The target was a DUF1896 family protein from unclassified Dysgonomonas.

Target sequence: MIFQTIIIKVMAKGKKRELSYFRAALLDFLQEYHPLLAVNSRLVEMRAQAAEDIFHTLIHEGKDHYTAHSIALAELYAGLEFSLYYLIHDIICQDRTIPAVKRRVLSAKLLPVCDPILDKYSDTDFYEDEFGFRMMEAEIKSMIKDYLKTNGI

Starting binder sequence: MLFFERFMRRALAELPSSAVDVFLNRLLKSGGDGITEEQVERIARRMLPDDHRERVLEVFREVRRAR

The two are predicted to dock like this:
Amino acid sequence: MIFQTIIIKVMAKGKKRELSYFRAALLDFLQEYHPLLAVNSRLVEMRAQAAEDIFHTLIHEGKDHYTAHSIALAELYAGLEFSLYYLIHDIICQDRTIPAVKRRVLSAKLLPVCDPILDKYSDTDFYEDEFGFRMMEAEIKSMIKDYLKTNGI
Amino acid sequence: MLFFERFMRRALAELPSSAVDVFLNRLLKSGGDGITEEQVERIARRMLPDDHRERVLEVFREVRRAR
């Protein structure tokens, strides 16, 4: 209840000079799942504005707040559900030799190193194609192992 | 609307609501109310922290048995 009340109040205001609900939600998500995108202010603002526009359009058309909110959130996060950063970080967290304080910095360093692997999987749906995901995951794990062997922690 | 959504949100209350929203939306896309335990486990493994993955599976099993 308290969370839903806060969401409704933030969205009802819609002020340009305050952090909008959609901007705050997107930043919170990006900081955890796509930290290199989180610093792209233009991307954050454009996505938040598009989601806000969709929400207000749907409300004007008579949709209920829950439905309009759900549709706007789906657009806000479109294309961001899979996170290579999160996968790398999960792999790093399973390695007990890596100190907790270094895990996020190391994961961010590994992201551009591992990102080219995804070129082989551009047509793969990582949530529906289990074999494709497992092949990609194995390549990522191998790259991380090689990187750490060469460069250290 | 997923039949287990309220129970999942309670189980994942410590996580940012944005992460829970994205997770639940993926469950909806992958199977909706017909989603299998295997699909839930797979998606949770990829989107949630380790300590929440087991919790999600327990909630899913309990809610399905109560139906």

All structures and binding effects were computed rather than measured, and are at best informed estimates.

## Step 1: Met47His

Met47His, in binder helix 3, was predicted to improve binding. Like methionine, histidine lay against target Glu81 and Tyr127 and made a backbone hydrogen bond to target Tyr33. It also hydrogen-bonded to Tyr127, suggesting that a compact polar ring suited this partly polar site. Binder Ser30 lost its hydrogen bond to target Glu128. This variant became the baseline.

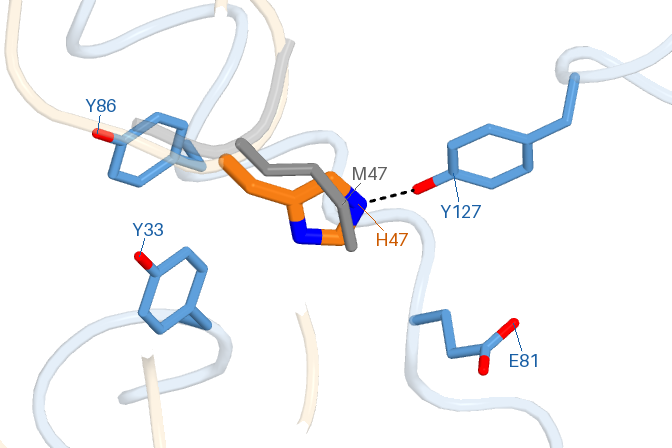
Met47His beside target Tyr33, Glu81, Tyr86 and Tyr127, with the old side chain gray, the new one orange and target residues blue. Only one of the repeated predictions is pictured each time, with dashes for its possible hydrogen bonds; the text counts only contacts that most of the models share.

## Step 2: Glu5Asp, Ser18Pro, Asn25Leu

Together, Glu5Asp, Ser18Pro and Asn25Leu reduced predicted binding. Binder Asp5 kept the hydrogen bond to target Tyr66, while Pro18 and Leu25 exchanged hydrogen bonds to target Asp28 and Glu81 for added packing. Salt bridges from binder Arg26 to target Glu81 and binder Arg53 to target Asp90 disappeared, perhaps outweighing the contacts gained. The baseline stood.

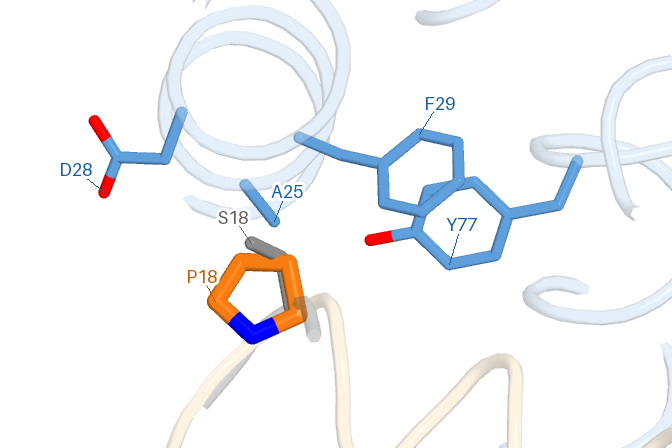
Ser18Pro with target Ala25, Asp28, Phe29 and Tyr77.

## Step 3: Ser18Pro

Ser18Pro alone was predicted to be severely damaging and was dropped. The serine, in binder helix 2, had hydrogen-bonded to target Asp28 and touched target Phe29. Proline cannot donate that bond, but the variant could not be placed reliably on the target, leaving the cause uncertain.

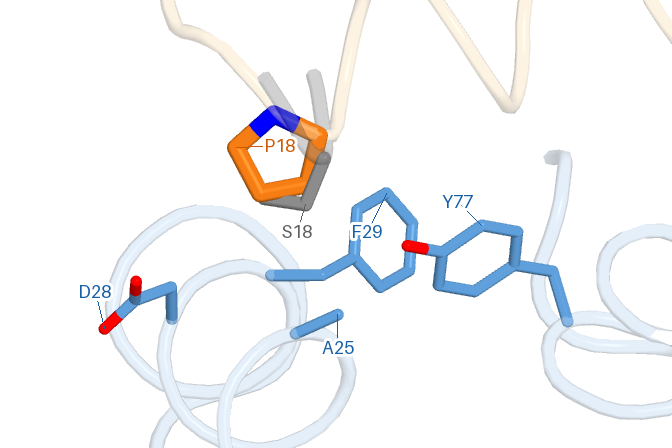
Ser18Pro near target Ala25, Asp28, Phe29 and Tyr77.

## Step 4: Glu5Asp

Glu5Asp alone gave a much poorer predicted binder and was discarded. The glutamate, in binder helix 1, had hydrogen-bonded to target Tyr66. No dependable complex emerged, and shorter reach was a doubtful explanation, since aspartate had made the same bond in step 2.

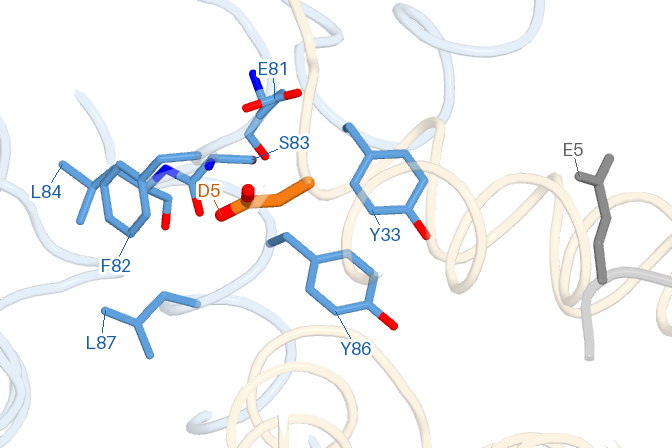
Glu5Asp, laid onto the baseline pose, with target residues including Tyr33, Glu81 and Tyr86.

## Step 5: Leu2Phe, Ser18Pro, Leu28Asp

The combination of Leu2Phe, Ser18Pro and Leu28Asp was predicted to be advantageous and entered the baseline. Binder Pro18 gave up serine's hydrogen bond and rested against target Ala25, Asp28 and Phe29. Binder positions 2 and 28 had no consistent target contact before or after. Proline alone had fared badly, so its effect apparently depended on the accompanying replacements, in a way the contacts did not explain.

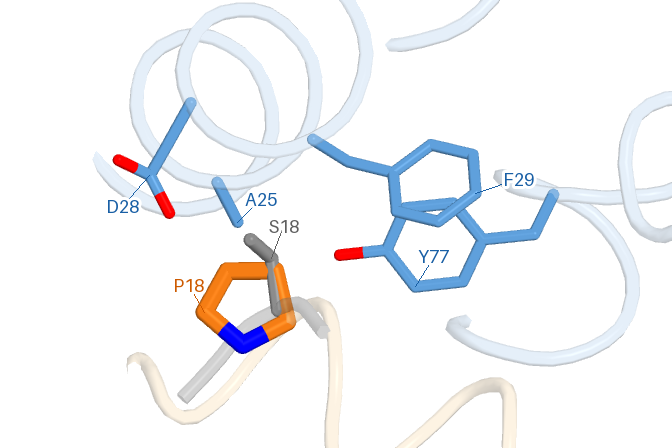
Ser18Pro alongside target Ala25, Asp28, Phe29 and Tyr77.

## Step 6: Pro18Phe, Lys29Glu, Ile43Phe

Predicted binding was greatly reduced by Pro18Phe, Lys29Glu and Ile43Phe, and none was kept. The binder's placement became uncertain. Its Lys29 had formed a salt bridge with target Glu81, which glutamate would be expected to repel. The phenylalanines may also have crowded target Phe29 and Tyr127, but the effects could not be separated.

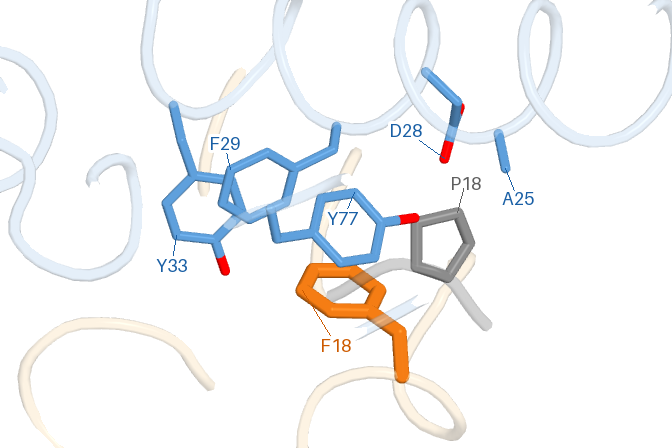
Pro18Phe, superimposed on the baseline pose, with target Ala25, Asp28, Phe29, Tyr33 and Tyr77.

## Step 7: Ala19Phe, Arg26Leu, Arg46Phe

Ala19Phe, Arg26Leu and Arg46Phe were jointly predicted to impair binding severely. In the baseline, which was retained, binder Ala19 touched target Tyr33, and binder Arg26 and Arg46 paired with target Glu81 and Glu130, respectively. The variant yielded no trustworthy arrangement, plausibly because hydrophobic side chains could not replace those charge pairs.

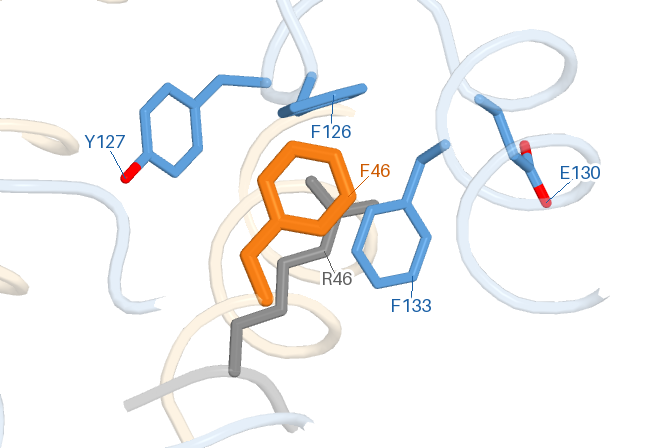
Arg46Phe with target Phe126, Tyr127, Glu130 and Phe133.

## Step 8: Asn25Leu

Asn25Leu produced a better predicted binder and was carried forward. In binder helix 2, asparagine had hydrogen-bonded to target Glu81, whereas leucine settled against target Leu73 and Ala74. Covering this nonpolar helical patch was probably worth more than the lost bond. An unfavorable approach between binder Asp50 and target Asp90 also disappeared. The same replacement had been in step 2, showing how a group's outcome can mislead about one member.

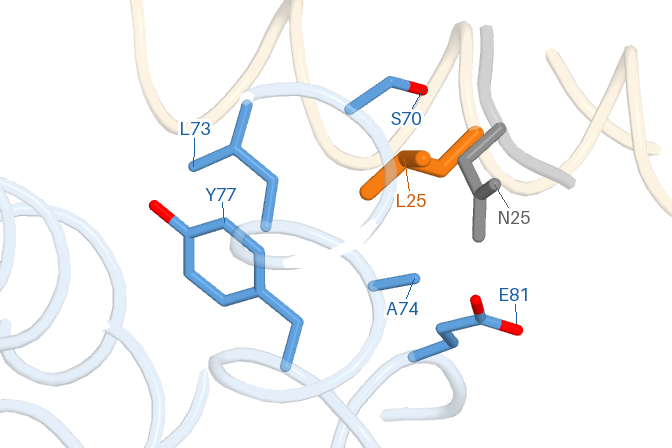
Asn25Leu with target Ser70, Leu73, Ala74, Tyr77 and Glu81.

## Step 9: Met1Ile, Ser30Asp, Arg53Gln

Met1Ile, Ser30Asp and Arg53Gln together were predicted to be highly damaging and were set aside. No reliable binding geometry was obtained. Binder Met1 had touched target Tyr66, and binder Arg53 had formed a salt bridge with target Asp90. Removing that positive charge while placing an aspartate near target Glu128 may have worsened the match to an acidic surface.

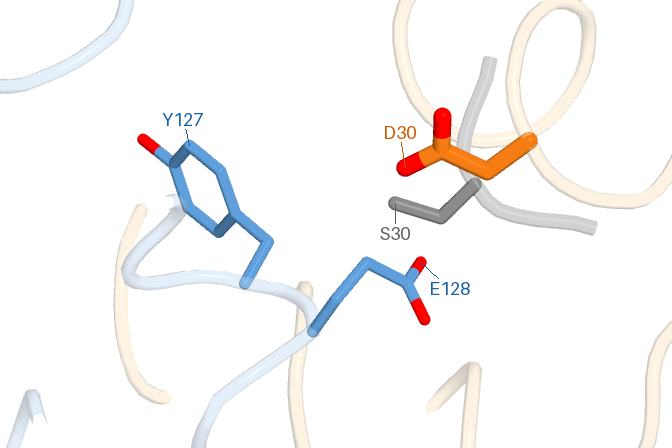
Ser30Asp with target Tyr127 and Glu128.

## Step 10: Met1Phe, Leu25Thr, Arg45Glu

With Met1Phe, Leu25Thr and Arg45Glu, predicted binding was sharply reduced, so the baseline remained. Binder Phe1 no longer engaged target Tyr66, and the smaller Thr25 reached target Ala74 but not Leu73. Binder Glu45 traded a salt bridge with target Glu130 for one with target Arg134, but approached the target's like-charged Glu137. Binder Arg26 also lost its bridge to target Glu81. Any of these changes could have contributed.

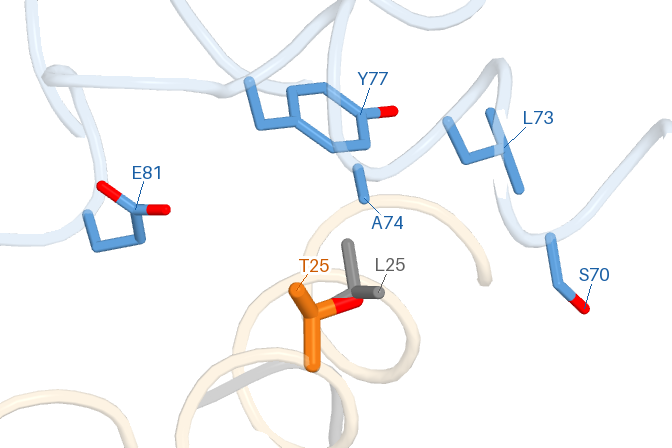
Leu25Thr with target Ser70, Leu73, Ala74, Tyr77 and Glu81.

## Step 11: Val22Leu, His47Leu, Pro49Leu

The variant carrying Val22Leu, His47Leu and Pro49Leu was a far poorer predicted binder and was not adopted. Binder Leu22 touched target Tyr33 instead of Tyr77, and binder Leu47 lost the contact with target Glu81 and the hydrogen bond to target Tyr127. Binder Arg26 switched its salt bridge from target Glu81 to Asp125. Closer packing and a backbone hydrogen bond between binder Leu49 and target Tyr86 apparently did not compensate.

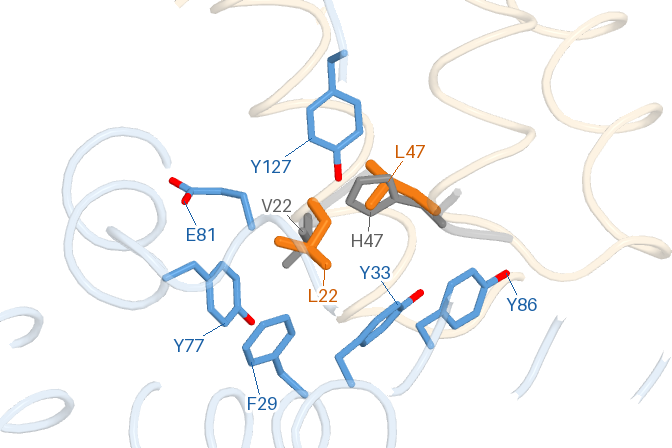
His47Leu and Val22Leu with target Phe29, Tyr33, Tyr77, Glu81, Tyr86 and Tyr127.

## Step 12: His47Leu

On its own, His47Leu was predicted to impair binding, and histidine stayed. Leucine preserved the backbone hydrogen bond to target Tyr33 but lost the contacts with target Glu81 and Tyr127. Binder Leu48 and Arg53 also lost their links to target Tyr86 and Asp90, suggesting that histidine helped seat this whole segment.

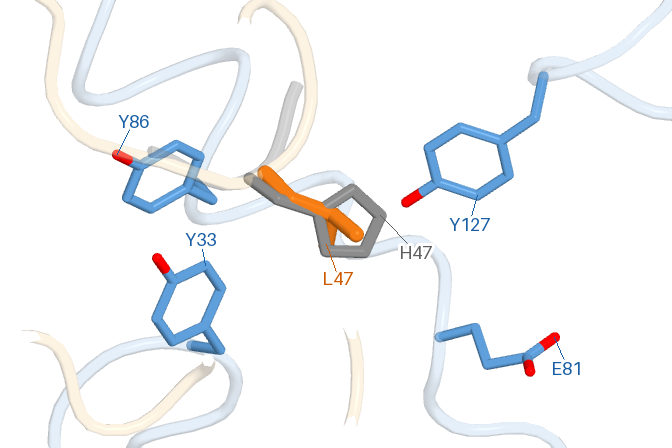
His47Leu with target Tyr33, Glu81, Tyr86 and Tyr127.

## Step 13: His47Tyr

His47Tyr was predicted to be strongly damaging and was rejected. Tyrosine kept histidine's contacts and added hydrogen bonds to target Tyr86 and the backbone of target Glu81. However, binder Lys29 lost its salt bridge to Glu81, and binder Ile43 its packing against target Tyr127. The larger ring may have gained contacts at its neighbors' expense.

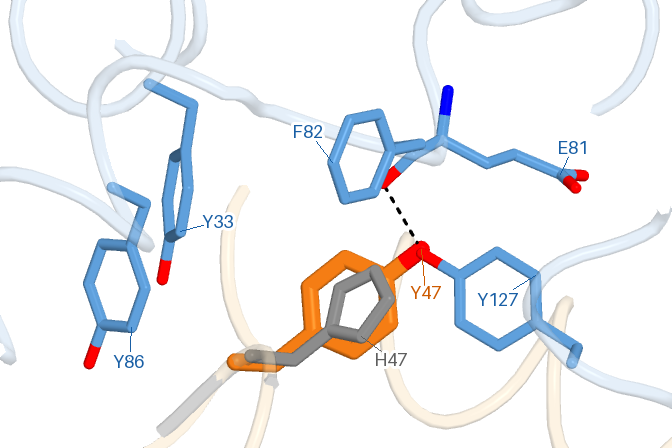
His47Tyr with target Tyr33, Glu81, Phe82, Tyr86 and Tyr127.

## Step 14: Leu48Val

Leu48Val greatly reduced predicted binding and was not retained. In the loop after binder helix 3, leucine had made a backbone hydrogen bond to target Tyr86, which valine only grazed. Valine branches close to the main chain and may have shifted the loop, a cost that new contacts elsewhere did not offset.

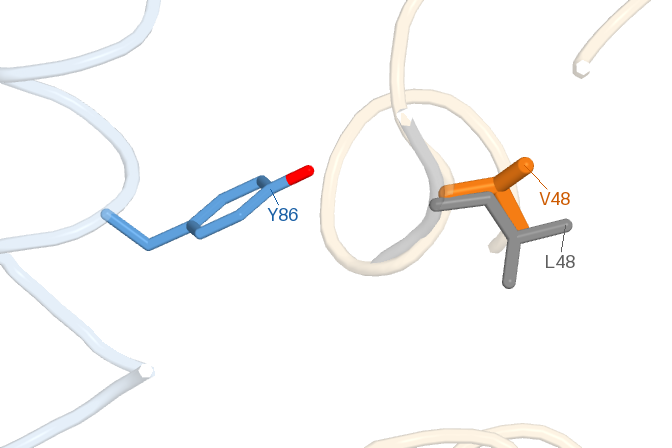
Leu48Val with target Tyr86.

## Step 15: Lys29Pro

A much poorer predicted binder resulted from Lys29Pro, leaving the baseline unaltered. The complex could not be modelled with confidence. Proline removed the charge that had paired with target Glu81 and, lacking a backbone amide hydrogen, may also have distorted binder helix 2.

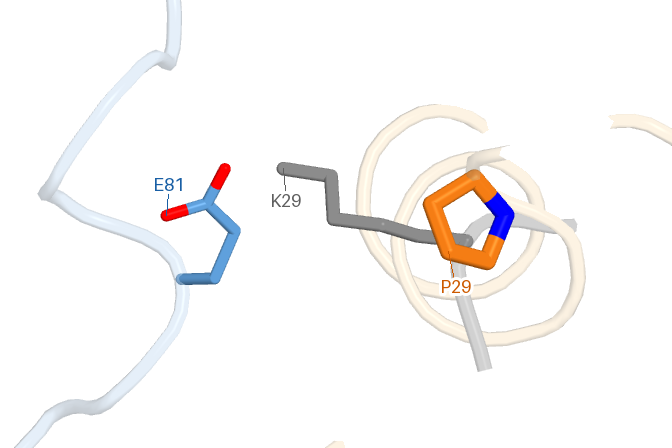
Lys29Pro with target Glu81.

## Step 16: Asp21Arg

Asp21Arg was predicted to impair binding substantially and was dropped. Both side chains lay against target Leu73, but binder Arg26 and Lys29 lost their salt bridges to target Glu81, and binder Glu5 its hydrogen bond to target Tyr66. Another long, positive side chain on binder helix 2 may have rearranged this network.

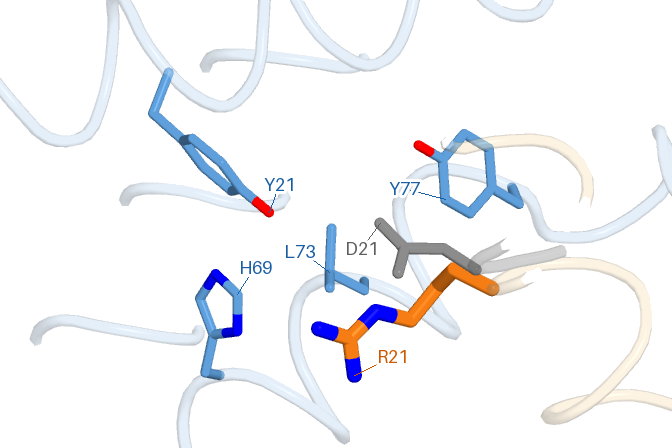
Asp21Arg with target Tyr21, His69, Leu73 and Tyr77.

## Step 17: Arg26Trp

Predicted binding was severely reduced by Arg26Trp, which was discarded. Arginine had both paired with target Glu81 and leaned against target Tyr127. Bulky, neutral tryptophan could not supply the salt bridge, a plausible cause, although the variant's position on the target was unresolved.

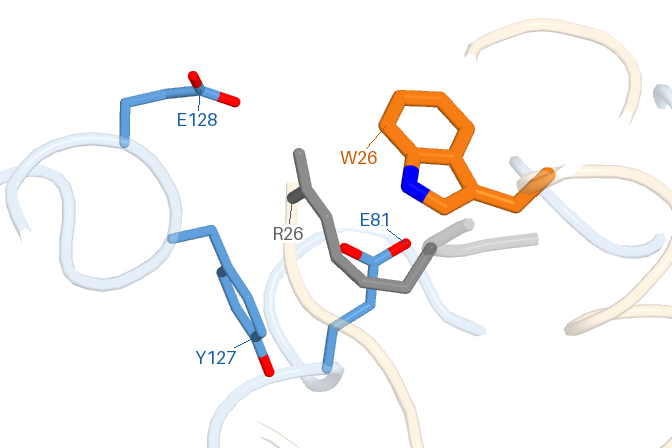
Arg26Trp, overlaid on the baseline pose, with target Glu81, Tyr127 and Glu128.

## Step 18: Val22Phe

Val22Phe was predicted to be very damaging and was not kept. Like valine, phenylalanine touched target Phe29, Tyr77 and Glu81. Yet Glu81 lost its salt bridges with binder Arg26 and Lys29 and its contact with binder His47, suggesting that the site had little room for extra bulk.

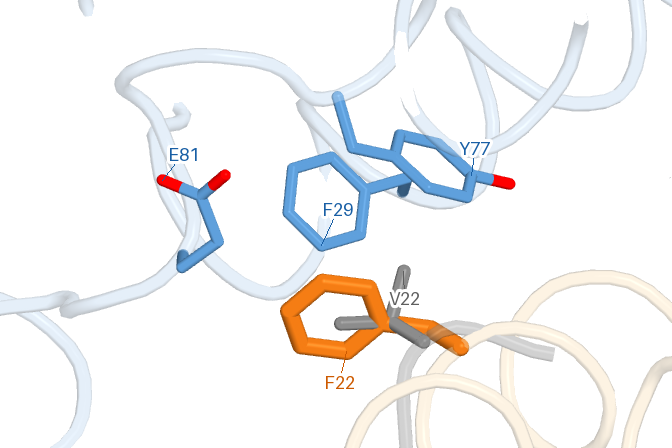
Val22Phe with target Phe29, Tyr77 and Glu81.

## Final design and target preferences

The best design was the baseline from step 8, carrying Leu2Phe, Ser18Pro, Asn25Leu, Leu28Asp and Met47His. It was a far better predicted binder than the start, with a confidently modelled interface.

Final binder sequence: MFFFERFMRRALAELPSPAVDVFLLRLDKSGGDGITEEQVERIARRHLPDDHRERVLEVFREVRRAR

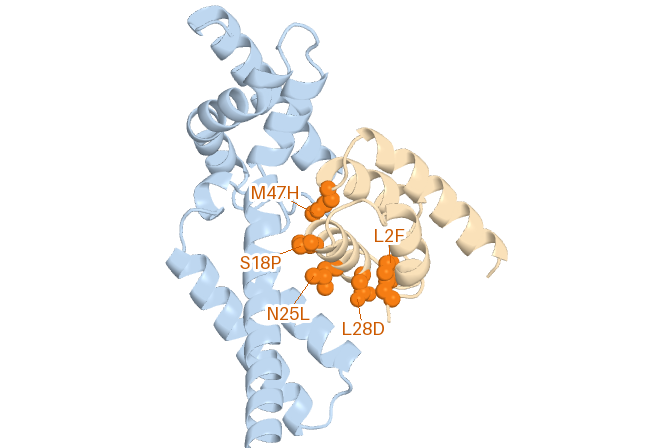
The final complex, with the target pale blue, the binder pale orange and side chains differing from the start as orange spheres.

The predictions favored positive binder side chains facing the target's acidic residues: Arg26 and Lys29 at target Glu81, Arg42, Arg45 and Arg46 at target Glu130, and Arg53 at target Asp90. Of these, only Arg26 and Lys29 were replaced singly. Packing was best served by a compact valine at binder position 22, against target Phe29 and Tyr77, and leucine at 25, over target Leu73 and Ala74. At binder position 47, histidine, which both packed and hydrogen-bonded, outperformed methionine, leucine and tyrosine. Proline at 18 was favored only alongside Leu2Phe and Leu28Asp.

On the binder, the predictions disfavored bulky aromatics at 22, 26 or 47, arginine at 21, proline at 29, and shortening Glu5 or Leu48. Above all, they argued against disturbing the salt bridges to target Glu81, even in exchange for new contacts elsewhere.